Client: Which surface does this 66-residue minibinder cover on thiamine-phosphate synthase ThiN from Methanothermobacter thermautotrophicus?

Target: MMIMEIENVRRALEMISSAEDFGILIPEVRSNIVMARSNPCGPEDVVAVPGRITEFQGRAFACRDPEYGASSHMARFIIALNEHLPGRRSALNIKFDESIISICEDMGLVVSSYDRSREPDSVRDTEGGSIPWGVEEALRNSESPPDVIYHRGAWGKEPMIVLTGRDAVEVAELAIKILRKYKSLKGDTR

Starting binder: QTTAEQLLEEVQKDAKKAQAVANGEELEDGETEEDVLREVSDNLDAVAFFSRMAAEEIAKEKAEAQ

The two are predicted to dock like this:
């Protein structure tokens, strides 16, 4: 059980690190990829990458093997999502770009979002409340379970796209498909 | 951007996060000071990894030039 989630993330990292130019998807705050156990209760139930996934010379790298408890922020995201969508156990954050949103829509993915500027004061004032609120808002904004959830940011909060899936290999495959289409658009502008 | 400039930028990102803790600045939702300091420590491992990769590339370029 524990070995299966770790190995799944390790395979996803191999795919990401082997994908030429994956670094163009890595946001300023870096990326992490997470894989939750079934029915996760806290970060200790979520595999992630210590030190995140970092861009170097156009490629994306993880400097350490994935392990349980290695993410706080992305773990809380997938736990909140999994509570509503039990089959959804993996997520990867990538940089926000309007072109990437358009690519996701053109691929037939269900895309949803939330607006952090509309976060109620009661939620903002509650420790740990913002992530569950954002996930719930994105689910309310979509008639179907979203594959991709994004936000445009707010004061002190950078915009972000989060890809979700059943496991980390599936999420990595999705990211690589997005990467190929994104590279094609950038090549056309030359 | 040179390798040295990229390594400097990564160190500066981690230093900014550590400074925010030291200054008592508002942390991200649900983060503790311990979470942030653990993250900085893990990120410094990533910088060490980059440094080794950069050193290997320089050595490779040197060998090819000879």
């Amino acid at each position: 059980m524990m070995i299966m989630e770790i190995e799944n993330v390790r395979r996803a990292l191999e795919m990401i690190s082997s994908a030429e130019d994956f670094g163009i998807l890595i946001p300023e705050v870096r990326s992490n990829i997470v894989m939750a156990r079934s029915n996760p209760c806290g970060p200790e139930d979520v595999v992630a990458v210590p030190g995140r996934i970092t861009e170097f010379q156009g490629r994306a790298f993880a400097c350490r093997d994935p392990e349980y408890g290695a993410s706080s922020h992305m773990a809380r995201f997938i736990i909140a999502l999994n509570e509503h969508l039990p089959g959804r156990r993996s997520a990867l954050n990538i940089k926000f770009d309007e072109s990437i949103i358009s690519i996701c829509e053109d691929m037939g993915l269900v895309v949803s979002s939330y607006d952090r500027s509309r976060e109620p004061d009661s939620v903002r004032d509650t420790e740990g409340g913002s992530i569950p609120w954002g996930v719930e808002e994105a689910l309310r904004n979509s008639e179907s379970p979203p594959d991709v959830i994004y936000h445009r940011g707010a004061w002190g909060k950078e915009p972000m796209i989060v890809l979700t899936g059943r496991d980390a290999v599936e999420v990595a495959e999705l990211a690589i498909k997005i990467l190929r289409k994104y590279k094609s658009l950038k090549g056309d502008t030359r | 951007q040179t390798t040295a400039e990229q390594l400097l930028e990564e160190v500066q990102k981690d230093a900014k996060k550590a400074q925010a803790v030291a200054n008592g600045e508002e942390l991200e939702d649900g983060e503790t000071e311990e979470d942030v300091l653990r993250e900085v420590s893990d990120n410094l491992d990533a910088v060490a990894f980059f440094s080794r990769m950069a050193a290997e590339e320089i050595a490779k370029e040197k060998a090819e030039a000879q």

Consultant: Its second helix lies across a largely nonpolar target patch of T54, F56, F61 and C63. Acidic residues on its two helices pair with target R30, R52 and R64, and the connecting loop reaches the target backbone around G128. All structures and binding effects here are computed, not measured.

Client: For the first step, does G30D/M53R/E57Q leave binding intact?

Consultant: Yes, and predicted binding improves slightly. Binder G30 only grazes the target, whereas D30 hydrogen-bonds to target R76 and the backbone from G128 to I131, partly taking over from binder D29. Backbone amides often suit a carboxylate. M53R loses packing against target F56 and F61, and binder position 57 has no lasting contact either way. This becomes the working design.

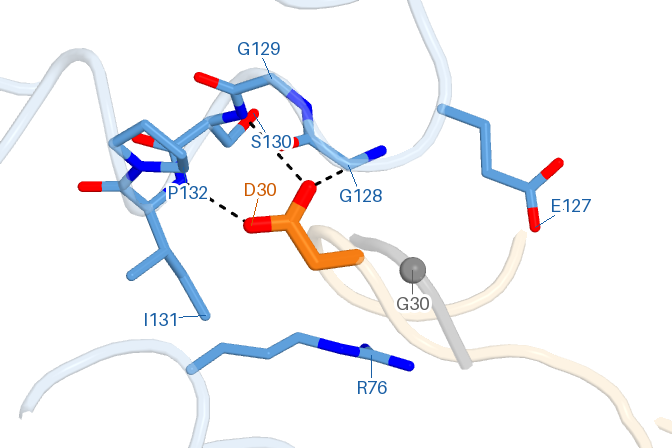
G30D beside target R76 and G128 to I131, with the old side chain gray, the new one orange and target residues blue. Only one of the repeated predictions is pictured each time, with dashes for its possible hydrogen bonds; the description keeps to bonds found in a majority of the models.

Client: True or false: D14T/D30G would cost the binder some binding.

Consultant: True, predicted binding falls. The swaps remove the acid paired with target R30 and the loop aspartate by target G128. Either loss could matter, but the variant cannot be placed reliably, and it is dropped.

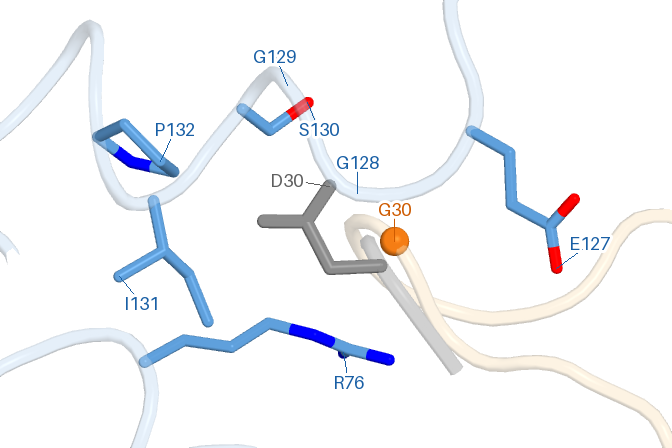
D30G near target R76 and G128 to I131.

Client: Would you expect Q6K/D14Y to loosen the binder's hold?

Consultant: No, the modelled hold tightens. Q6K gives up contacts with target E55 and F56, and D14Y trades a salt bridge to target R30 for a glancing contact with target R52. The binder shifts, its T3 bonding to target E55 and its L7 and N43 engaging target R30. The gain may come from this repositioning, since the new side chains hardly explain it. Both swaps join the working design.

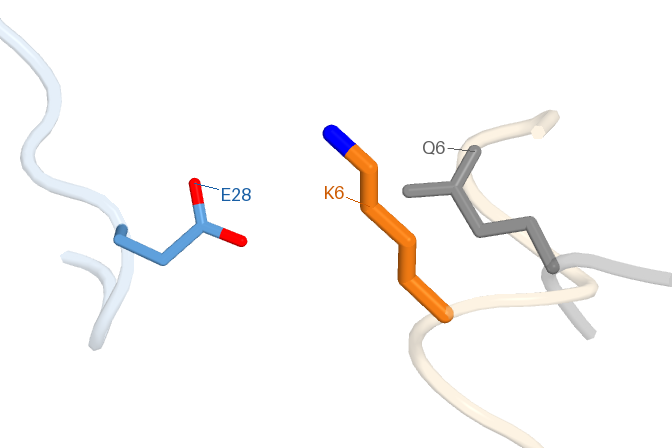
Q6K near target E28, with the old binder overlaid on the new pose.

Client: Judge F49M/F50M/R53V: does binding drop?

Consultant: Yes, it drops sharply in the prediction, leaving no trustworthy pose. The old residues together cover target T54, F56, F61 and C63. Flexible methionines and a short valine probably fill that surface less well than two rings and a long arginine.

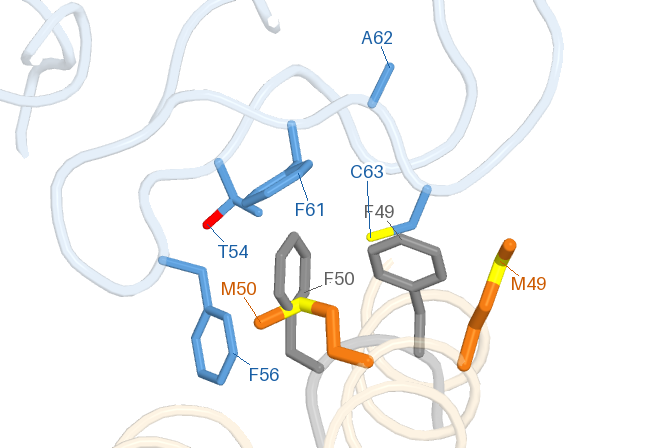
F49M/F50M by target T54, F56, F61 and C63.

Client: Does L7D/E10W/D42W leave binding intact?

Consultant: No, it severely impairs computed binding. Binder L7 rests against target R30, while binder E10 and D42 form salt bridges with target R30 and R64, respectively. Bulky tryptophans cannot replace those charges, which may be why no clear placement emerges.

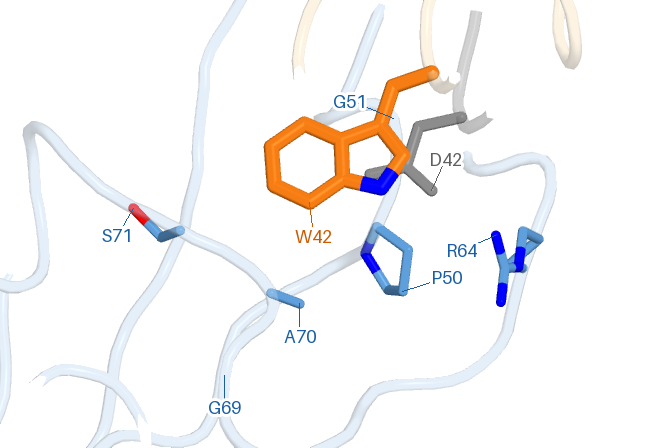
D42W near target P50, G51 and R64.

Client: True or false: T3M/R53M would cost some binding.

Consultant: True, a loss is predicted. Both methionines keep their predecessors' packing against the target's phenylalanines, but T3M loses a hydrogen bond to the target E55 backbone. The pose also shifts, bringing binder K13 near target R52, where like charges may repel.

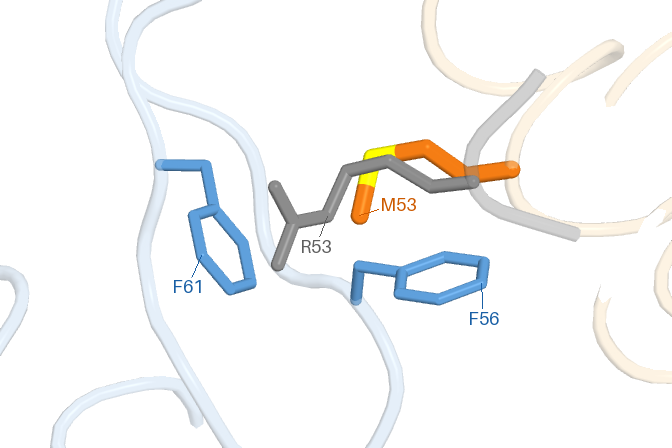
R53M beside target F56 and F61.

Client: Would you expect D42I/F50T to loosen the hold?

Consultant: Yes, the predicted hold loosens greatly, and the pose is unresolved. D42I removes the charge facing target R64, and F50T removes the ring covering target T54, F56 and F61. Threonine is probably too small and polar for that patch, though the swaps' effects cannot be separated.

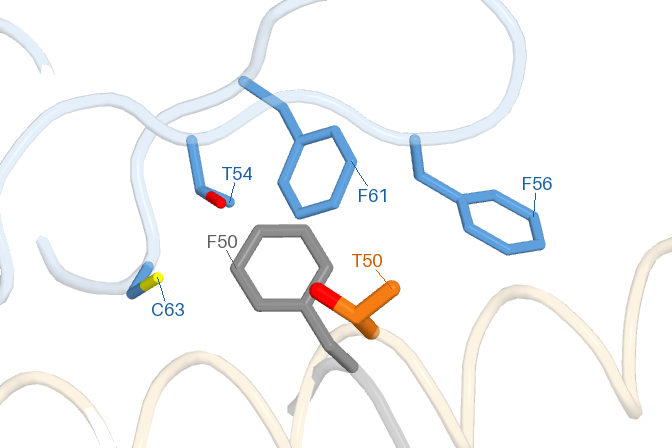
F50T by target T54, F56, F61 and C63.

Client: Judge T3W/F50I/R53L: does binding drop?

Consultant: Yes, modelled binding drops. All three new side chains pack against the same target residues as before, so nonpolar contact alone seems insufficient. T3W sacrifices the bond to target E55, and the shifted pose puts binder K17 near target R52 and binder E26 near target D125, both potentially repulsive.

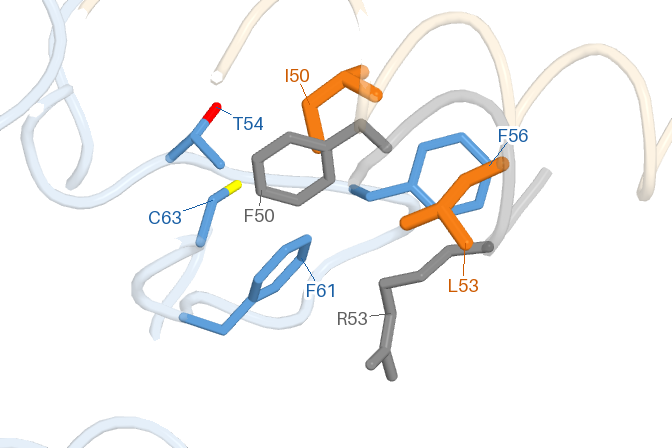
F50I/R53L beside target T54, F56 and F61.

Client: Does T3I/D30G/A54L leave binding intact?

Consultant: No, it impairs predicted binding. Binder positions 3 and 54 still meet target F56, and position 30, only lightly engaged in the working design, stays so. Again the bond to target E55 disappears and binder K13 approaches target R52, plausibly explaining the loss.

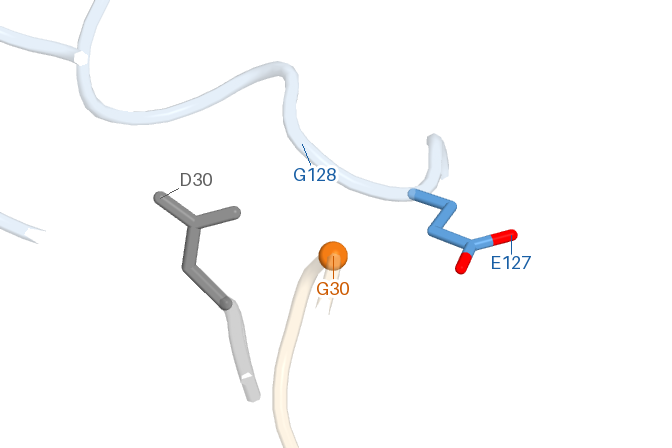
D30G near target E127 and G128, with the old binder overlaid on the new pose.

Client: True or false: E10K/E31F/D42K would cost some binding.

Consultant: True, computed binding weakens. Lysines replace the acids paired with target R30 and R64, and the binder adopts a different pose, perhaps through repulsion. Binder K10 merely brushes target E143, while F31 and K42 on the binder find no stable partner.

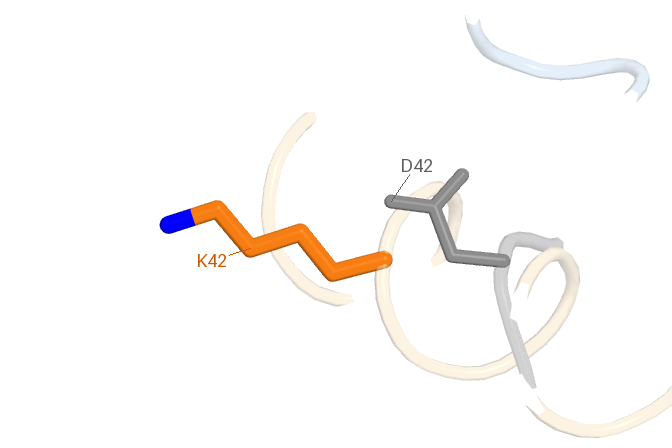
D42K, with the old binder overlaid on the new pose and no target residue near enough to draw.

Client: Would you expect A46P/R53M to loosen the hold?

Consultant: Yes, it is expected to loosen greatly, with no dependable pose. Binder A46 only skims target C63, but it sits within the second helix. Proline lacks a backbone amide hydrogen and could distort that helix. R53M also alters a side chain lying against target F56 and F61.

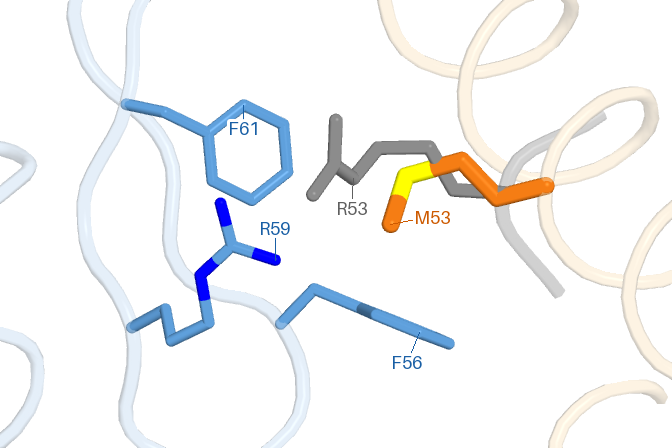
R53M near target F56, R59 and F61.

Client: Judge R38L/D42T/A46F: does binding drop?

Consultant: No, predicted binding holds about steady. R38L extends its packing from target A70 to S71 and S72, and A46F reaches target R30, T54 and C63. D42T loses the salt bridge to target R64 but sits against target G51 and R52. Added packing may offset lost polar contacts. The working design remains that of step three.

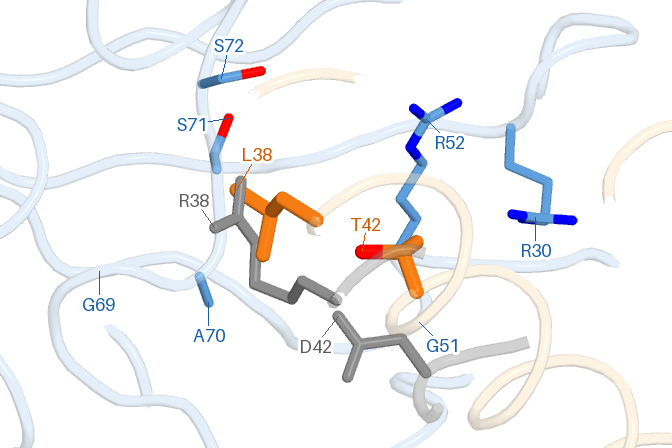
R38L/D42T near target G51, R52 and A70 to S72.

Client: Does E31N/D42L/A54L leave binding intact?

Consultant: No, modelled binding is badly impaired, and the new contacts are uncertain. Beforehand, binder E31 grazes target E127, binder A54 meets target F56, and binder D42 pairs with target R64. Losing that acid without compensation is a plausible cause.

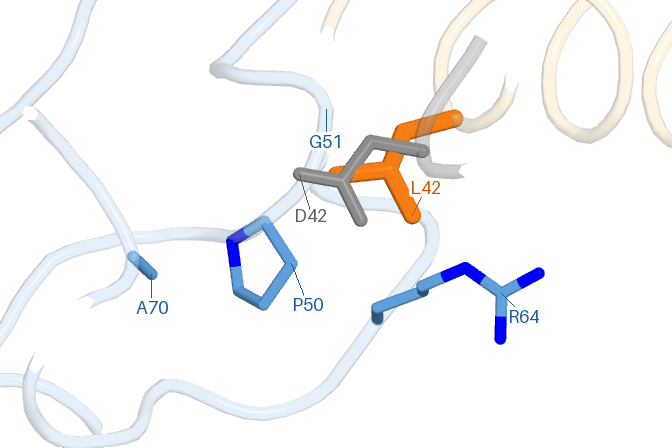
D42L beside target P50, G51, R64 and A70.

Client: True or false: D30N/E31N/F49Y would cost some binding.

Consultant: False; it is predicted to gain a great deal. Two loosely engaged loop acids become neutral amides, able to both donate and accept hydrogen bonds. Binder N30 bonds to target S130 and the backbone of R124, T126 and G128, while binder N31 bonds to target H73. F49Y spreads its packing from target C63 to T54 and F61. The pose shifts, bringing more of the first helix against target F56 and breaking binder E10's salt bridge. No single swap can take the credit, and all three are kept.

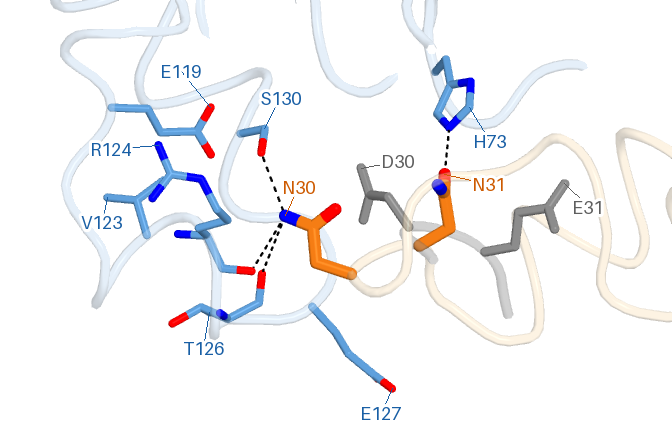
D30N/E31N among target H73, R124, T126 and S130.

Client: Which design is best overall?

Consultant: That one, carrying Q6K/D14Y/G30N/E31N/F49Y/M53R/E57Q. It has a confidently modelled interface and is predicted to bind far better than the start.

Final binder: QTTAEKLLEEVQKYAKKAQAVANGEELEDNNTEEDVLREVSDNLDAVAYFSRRAAEQIAKEKAEAQ

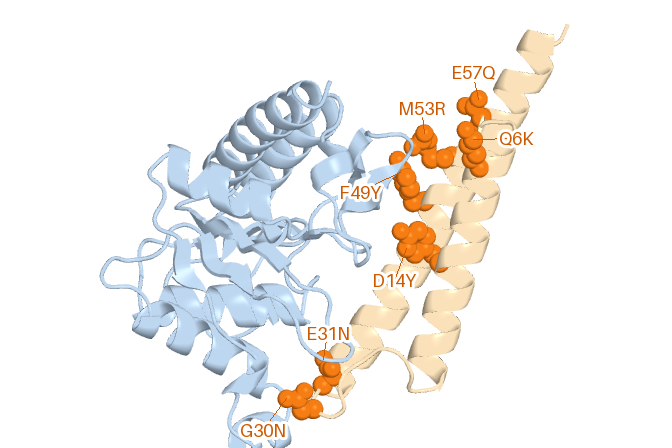
The final complex, with the target pale blue, the binder pale orange and side chains differing from the start as orange spheres.

Client: What does this target want from a binder?

Consultant: The predictions favor aromatic rings at binder positions 49 and 50 over target T54, F56, F61 and C63, with binder R53 alongside and the first helix against target F56. They favor asparagines at binder loop positions 30 and 31, and acids at 35, 39, 42 and 45 facing target R76, R52 and R64.

They disfavor proline within the second helix, lysines near the target's arginines, and nonaromatic replacements at binder position 50. Larger nonpolar residues at position 3 appear only in losing variants. So do replacements for binder D42, except threonine accompanied by extra packing. Because every step combines swaps, these preferences are inferences.